The target is a DUF1894 domain-containing protein: MAEPSFTIPVRPTRTYPYSGGVEYEGETLFRLVPDAERSNDDLADLVETVLAAGPYRYGDFLNLPMALYLVRDEETHDVFRVSIRSGCIRFHVLPETDSEGLRAMYERIDDRTDVDWQVECETSEQ

The starting binder is an antibody Fv: VH: EVQLVESGGGLVQPGGSLRLSCAASGFTIIIASIHWVRQAPGKGLEWVASIFIVEALISYADSVKGRFTISADTSKNTAYLQMNSLRAEDTAVYYCARYDFGFWKTRHGPEYEFYWGQGTLVTVSS VL: DIQMTQSPSSLSASVGDRVTITCRASQSISNYLAWYQQKPGKAPKLLIYSATTLQSGVPSRFSGSRSGTDFTLTISSLQPEDFATYYCQQFNSTTLTLTFGQGTKVEIK

Computed backbone of the complex, before any changes:
């Protein structure tokens, strides 16, 4: 089966307007959909296991009621977010995110399970 | 070596404006939470403003809301504090600091990020 | 807004003394509390974070504790280099705001 490319069709940009902090323009999100239903807790455990074993620096700094990790890949230097929602793993693209970093994490996830993943891409532009 | 170096302080008249810079080295500000803290002569520490750049989260002390703006230029690895409508009570040494809202996890254990600059003096007087 | 009431505002002590400094929060907070040491003309130095955890490189004579809304910094045996001003600092994760106590000056007796 074809390997997901994680090509980023809309790269978010970060701007620093003089009148106020940080603004983002553009959005890309990848959803990793398992071929069989999985609970959010099971997916969060899988993601945490991958993060804890890999070359990642990660944290959940907002204390939200759902798993939402800020991730830096110390080997590729990619920065992205990972969340668990609605039975899917979601990769949130940031300006520092390249396809290589997303593919690397996807491969580590895929290596730890027999799940067949459908990778779906969502975008929005401004 | 990690450093935070403030600059841009000086003497300014009431109602004037000044922009402080906080140049970081030894880490990327992209994943950091950067804070401005001030200390009036002979007084205690007072928090002014914070930015968590990657998440575009910004907060201000009530005493500076509407007058001060925190921002960053990640290409220069530098945070800024734009101070407008300055008052005599804004006279202080202004420190920038890194204090993340939580701790980073890695495969080598937790990592803790706390750093302070040397401060820059702002004097607001006629 | 959460207010931090730090006490005492100053104290005099001799080398070898046990020193205790308290911060009281105006309402219940989590363990998001830090203790700092500041010497004249210097930036603050972190001693304790998460209310009780000693920062790397900080001597073990420093400790932090919590009872409800009361947070305590203890120096078990005061040393000459410990004469400084100490601040508590809390982080309100709901409003993303920080608050410092007014400070405690520790002076040689």
């Amino acid at each position: 089966m074809a390997e997901p490319s994680f090509t980023i069709p809309v790269r978010p940009t970060r701007t620093y307007p003089y009148s106020g902090g940080v603004e983002y323009e553009g959005e890309t999100l990848f959803r990793l959909v398992p071929d069989a239903e999985r609970s959010n807790d099971d997916l969060a455990d899988l993601v945490e296991t991958v993060l804890a074993a890999g070359p990642y620096r990660y944290g959940d700094f907002l204390n939200l009621p759902m798993a939402l990790y800020l991730v830096r890949d110390e080997e590729t230097h990619d920065v992205f977010r990972v969340s668990i929602r609605s039975g899917c793993i979601r990769f949130h693209v940031l300006p520092e995110t390249d396809s290589e970093g997303l593919r690397a994490m996807y491969e580590r996830i895929d290596d730890r399970t027999d799940v067949d993943w459908q990778v779906e891409c969502e975008t929005s532009e401004q | 070596e990690v450093q935070l170096v403030e600059s841009g302080g000086g003497l300014v008249q009431p109602g004037g404006s000044l922009r402080l810079s906080c140049a970081a080295s030894g880490f990327t500000i992209i994943i950091a939470s950067i804070h401005w803290v001030r200390q009036a002569p002979g007084k205690g520490l007072e928090w002014v403003a914070s930015i968590f750049i990657v998440e575009a989260l910004i907060s201000y002390a009530d005493s500076v809301k509407g007058r001060f703006t925190i921002s960053a230029d990640t290409s220069k690895n530098t945070a800024y504090l734009q101070m407008n409508s300055l008052r005599a009570e804004d006279t202080a040494v202004y420190y920038c600091a890194r204090y993340d809202f939580g701790f980073w996890k890695t495969r080598h254990g937790p990592e803790y990020e706390f750093y302070w600059g040397q401060g820059t003096l702002v004097t607001v007087s006629s | 807004d959460i207010q931090m009431t730090q006490s005492p505002s100053s104290l005099s002590a001799s080398v070898g003394d046990r020193v205790t400094i308290t911060c009281r929060a105006s309402q219940s907070i989590s363990n998001y509390l830090a203790w700092y040491q500041q010497k004249p003309g210097k930036a603050p130095k972190l001693l304790i974070y998460s209310a009780t955890t000693l920062q790397s490189g900080v001597p073990s004579r420093f400790s932090g504790s919590r009872s409800g809304t009361d947070f305590t910094l203890t120096i078990s045996s005061l040393q000459p280099e410990d004469f400084a001003t100490y601040y508590c600092q809390q982080f309100n994760s709901t409003t993303l705001t920080l608050t410092f106590g007014q400070g405690t000056k520790v002076e040689i007796k």

The site spans target strands carrying R57, Y58, F61, L70, R72 and R81, plus nearby loops and helical residues. The heavy chain (HC) makes the initial contacts through all three CDRs and a little framework. Numbering runs sequentially along the target, HC and light chain (LC). All structures and binding effects here are computed, not measured, and may be mistaken.

## Design 1

We begin with HC F52N+G102D+R107N. HC F52 rests on target F61 and L70, HC R107 lies against target G54, and HC G102 has no stable partner. Modeling suggests a large loss of affinity. No reliable pose emerges, so there are no new contacts to read, though losing a ring beside hydrophobic residues is a plausible cost.

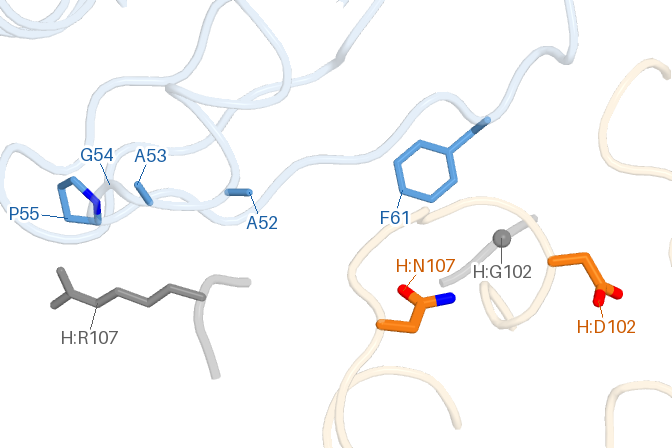
HC R107N and G102D, laid onto the earlier pose near target G54 and F61, with old side chains gray, new ones orange and target residues blue. Each close-up shows one of several predicted models, with close polar atoms joined by dashes; the text follows the consensus of the predictions, so the two can differ.

## Design 2

In HC V54I+A56E+R107K, the outgoing residues touch target L70 and Y24, V22, and G54, respectively. On the starting design, these mutations leave predicted binding essentially unchanged. HC I54 keeps L70 but loses a backbone hydrogen bond to Y24, while HC E56 gains one to target G21, and HC K107 shifts to target A53. The trades may simply cancel.

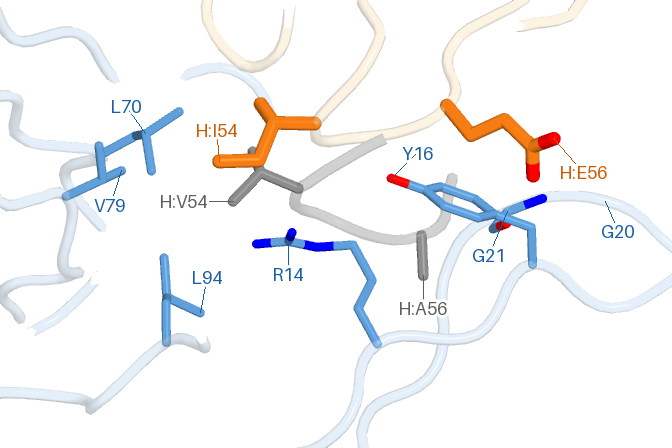
HC V54I and A56E near target Y16, G21 and L70.

## Design 3

HC I31V + LC Y32I shortens a side chain touching target R72 and replaces a tyrosine with no lasting target contact. The variant is expected to bind less well. HC V31 still reaches R72 and adds target V79, while LC I32 stays out of contact, so the interface offers no clear explanation.

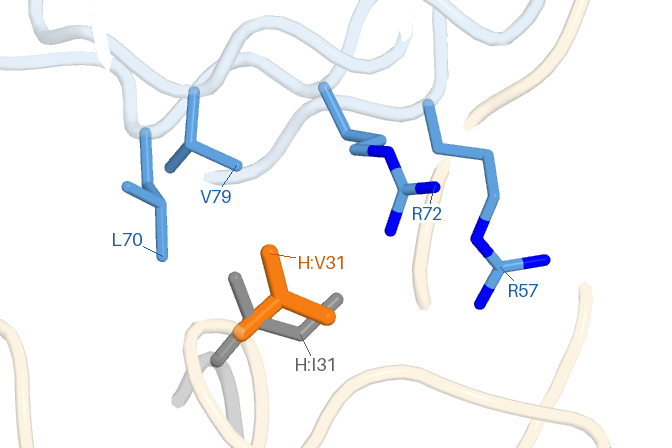
HC I31V beside target R72 and V79.

## Design 4

HC E55A+E111V removes two salt bridges, from HC E55 to target R81 and from HC E111 to target R57. The model suggests a gain in affinity, and this becomes the current lead.

HC A55 now sits against target F61, and HC V111 still leans on R57. HC I31, I53 and V54 pick up target R57, R14 and V79. Burying a carboxylate means stripping away its water, so nonpolar packing may be the better bargain at one or both positions.

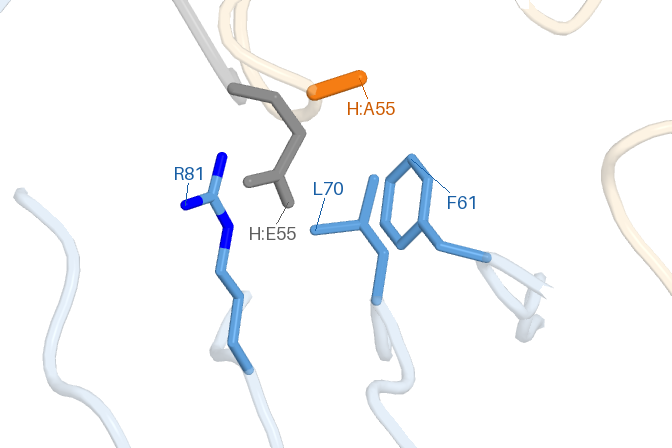
HC E55A among target F61, L70 and R81.

## Design 5

Next is HC F52W+R107V. In the current lead, HC F52 has no persistent contact and HC R107 only brushes target A52 through Y56. Predicted binding is greatly weakened. Both replacements merely graze the target, and HC F103 loses target G59 and L70. The bulkier tryptophan may be displacing that neighboring ring.

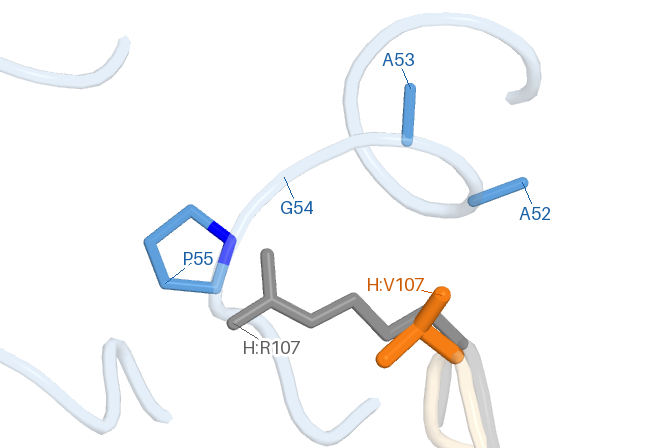
HC R107V beside target A52 through P55.

## Design 6

HC I30H+A55M+F103N replaces residues touching target E96, F61, and the G59/F61/L70 patch, respectively. The resulting binder is predicted to hold the target less well. HC H30 keeps E96 and HC M55 spreads onto target L62 and L70, but HC N103 retains only F61. A small amide is probably poor cover for this hydrophobic patch.

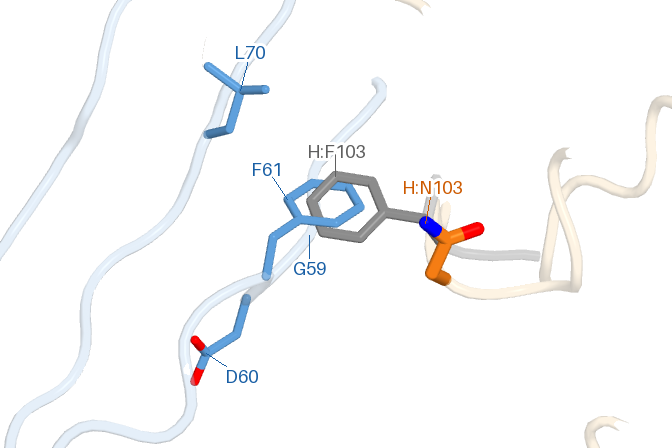
HC F103N near target G59, F61 and L70.

## Design 7

HC I58M+R107F+V111E changes the isoleucine on target G21 and V22, the arginine skimming target A52 through Y56, and the valine on target R57. Computed affinity drops sharply. HC M58 keeps only G21, and neither HC F107 nor E111 holds a contact. The restored glutamate does not recover its salt bridge, so packing seems to be lost for nothing in return.

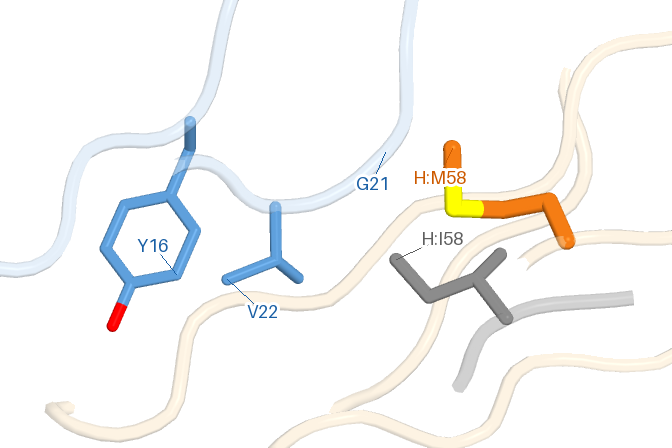
HC I58M beside target Y16, G21 and V22.

## Design 8

In HC I31W+R98Y, the isoleucine touches target R57 and R72, and the arginine sits near the like charge of R57. With these mutations, modeled binding weakens. HC W31 trades R57 for target V79, and HC Y98 finds no partner. Any relief from repulsion is apparently outweighed, perhaps by an awkward fit of the large ring or a lost structural role for HC R98.

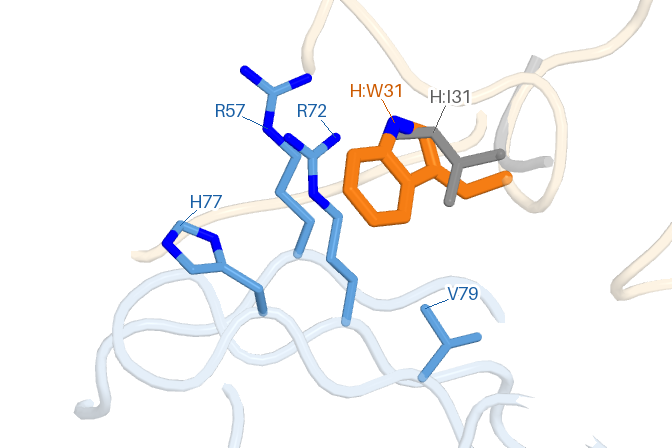
HC I31W among target R57, R72 and V79.

## Design 9

HC I53L+V111T alters the residues lying against target R14 and R57, respectively. The variant is expected to bind about as well as the current lead. HC L53 keeps R14 and adds target Y16, while HC T111 hydrogen-bonds to R57. Both swaps preserve size, which probably makes them easy to accommodate.

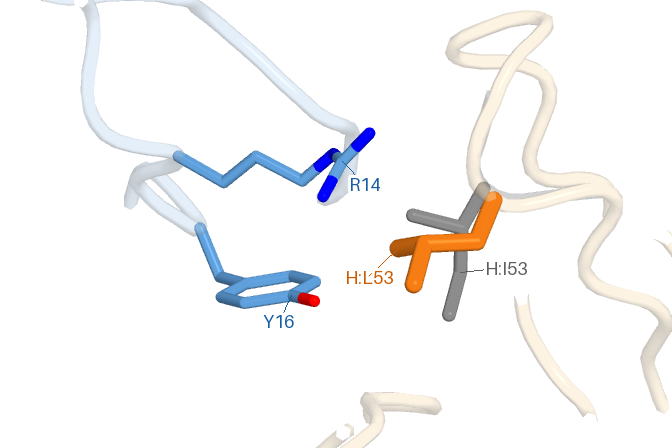
HC I53L beside target R14 and Y16.

## Design 10

HC T28D + LC T94R puts charges in place of two threonines that only graze target R72 and N63, respectively. Modeling points to higher affinity, and this design takes over as the current lead.

HC D28 forms a salt bridge with R72, while LC R94 still just brushes N63. HC I30, A56 and I58 also gain target V79, V22 and Y16. The new charge pair is the likeliest reason, though neither mutation is tested alone.

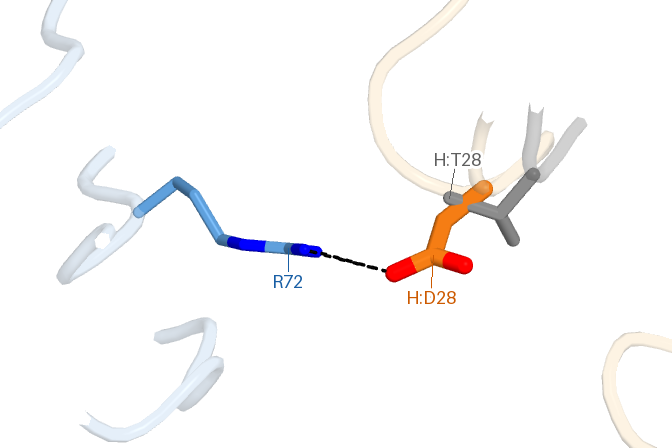
HC T28D beside target R72.

## Design 11

HC R107P + LC N92Y+L98I changes the arginine skimming target A52 through Y56 and two LC residues without regular target contacts. Predicted binding stays about level. HC P107 lightly touches target Y56, and the new LC residues remain unengaged. Position 107 apparently can do without a positive charge.

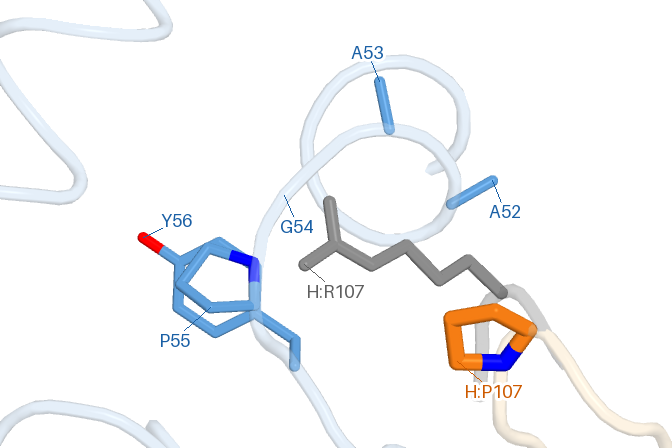
HC R107P along target A52 through Y56.

## Design 12

In HC I53F+T106V+R107Y, the original residues meet target R14, R57 and, lightly, A52 through Y56. This variant is predicted to be far less able to bind. HC F53 moves from R14 to target Y16, HC V106 loosens its hold on R57, and HC Y107 has no stable contact. HC V111 also loses R57, so poorer packing around that arginine may contribute.

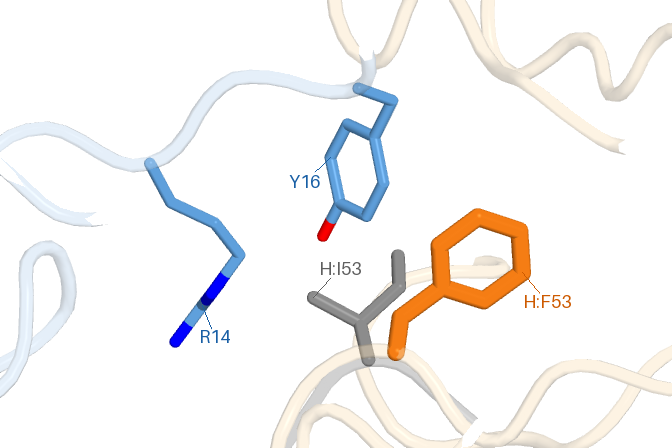
HC I53F near target R14 and Y16.

## Design 13

HC D28W+I58R+F103K replaces the salt bridge to target R72, the isoleucine on target Y16, G21 and V22, and the ring on target G59, F61 and L70. The model suggests lower affinity. HC R58 adds hydrogen bonds to the backbone of target P17 and G21, but HC W28 only grazes target H77 and HC K103 keeps just F61. The new bonds seemingly cannot repay the lost charge pair and hydrophobic cover.

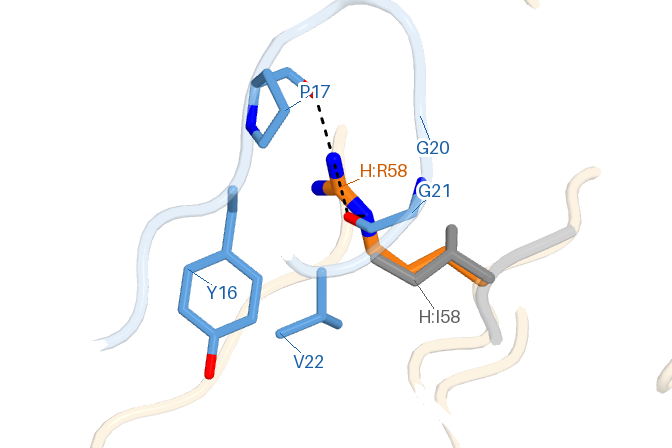
HC I58R against target Y16, P17 and G20 through V22.

## Design 14

Now comes HC I30V+S33I+V54G. HC I30 touches target V79 and E96, and HC S33 has no steady partner. HC V54 contacts target L70 and V79 and makes a backbone hydrogen bond with target R81. Predicted binding improves, giving a new current lead.

HC V30 keeps E96, HC G54 keeps the R81 bond, and HC I33 stays out of contact. Meanwhile HC I31 gains V79, HC F52 gains L70, and HC K105 forms a salt bridge with target E48. The mutated residues themselves touch less, so the benefit may come from the loops settling differently.

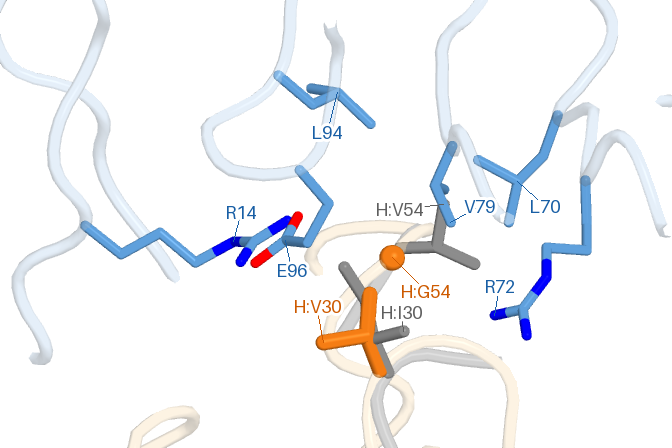
HC V54G and I30V near target L70, V79 and E96.

## Design 15

HC F52P+F103S removes two rings, the first on target L70 and the second on target G59, F61 and L70. The variant is expected to bind much more weakly. HC P52 only skims F61, and HC S103 retains F61 alone. Both lose L70, which likely leaves the hydrophobic patch poorly covered, and proline may also distort CDR-H2.

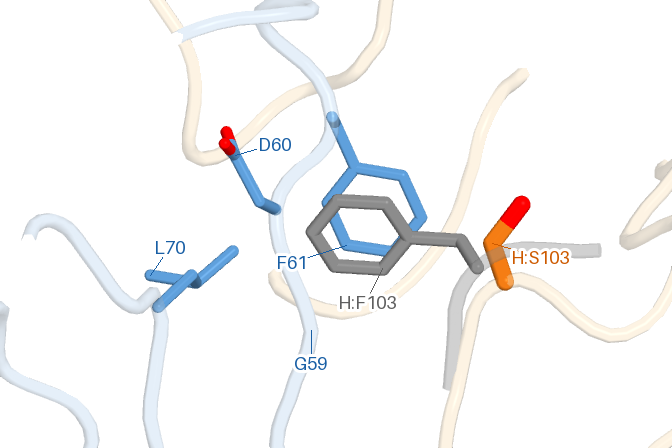
HC F103S near target G59, F61 and L70.

## Design 16

HC I31E+I51Y replaces the isoleucine on target R72 and V79 and another on target Y16. In the model, affinity is retained. HC E31 forms a salt bridge with R72 but gives up V79. HC Y51 hydrogen-bonds to Y16 and reaches target V22, while HC I53 loses target R14. The polar gains appear to roughly offset the lost packing.

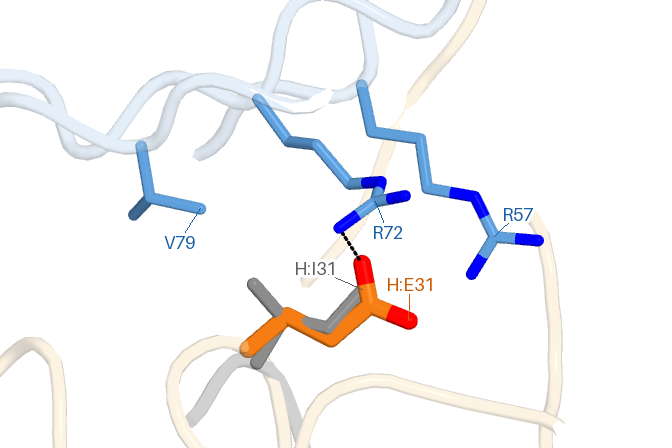
HC I31E among target R57, R72 and V79.

## The resulting binder

Design 14 is the best overall, carrying HC T28D+I30V+S33I+V54G+E55A+E111V + LC T94R: VH: EVQLVESGGGLVQPGGSLRLSCAASGFDIVIAIIHWVRQAPGKGLEWVASIFIGAALISYADSVKGRFTISADTSKNTAYLQMNSLRAEDTAVYYCARYDFGFWKTRHGPVYEFYWGQGTLVTVSS VL: DIQMTQSPSSLSASVGDRVTITCRASQSISNYLAWYQQKPGKAPKLLIYSATTLQSGVPSRFSGSRSGTDFTLTISSLQPEDFATYYCQQFNSRTLTLTFGQGTKVEIK

It is predicted to bind far better than the starting antibody, with a confidently modeled interface. In this pose, LC R94 forms a salt bridge with target D60 and rests on target L62.

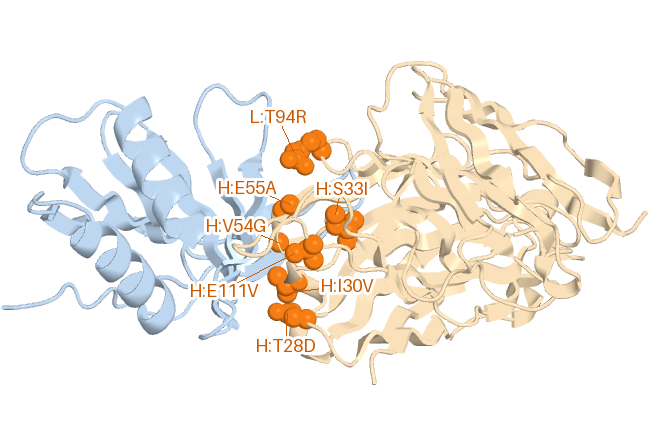
The final complex, with the target pale blue, the binder pale orange and side chains that differ from the start as orange spheres.

## What this target wants

The predictions favor phenylalanine at HC 52 and 103, covering the hydrophobic patch at target F61 and L70. Every design replacing either fares worse, although always alongside other mutations. HC W104 and K105, never varied, add packing on target R57 and Y58 and a backbone bond to Y58.

Around that core, the models favor small residues at HC 54 and 55, valine or threonine at HC 111, and medium aliphatic side chains at HC 30, 53 and 58. HC 31 appears to suit isoleucine or glutamate. Charge pairs look useful at the periphery: HC D28 with target R72, HC K105 with target E48, and LC R94 with target D60.

The predictions argue against adding an acid for every target arginine, since the lead improves on losing HC E55 and E111 together. They also discourage aromatics at HC 31, 53 and 107. That last position barely contacts the target, yet only designs with arginine, lysine or proline there hold up, so even a light contact deserves care.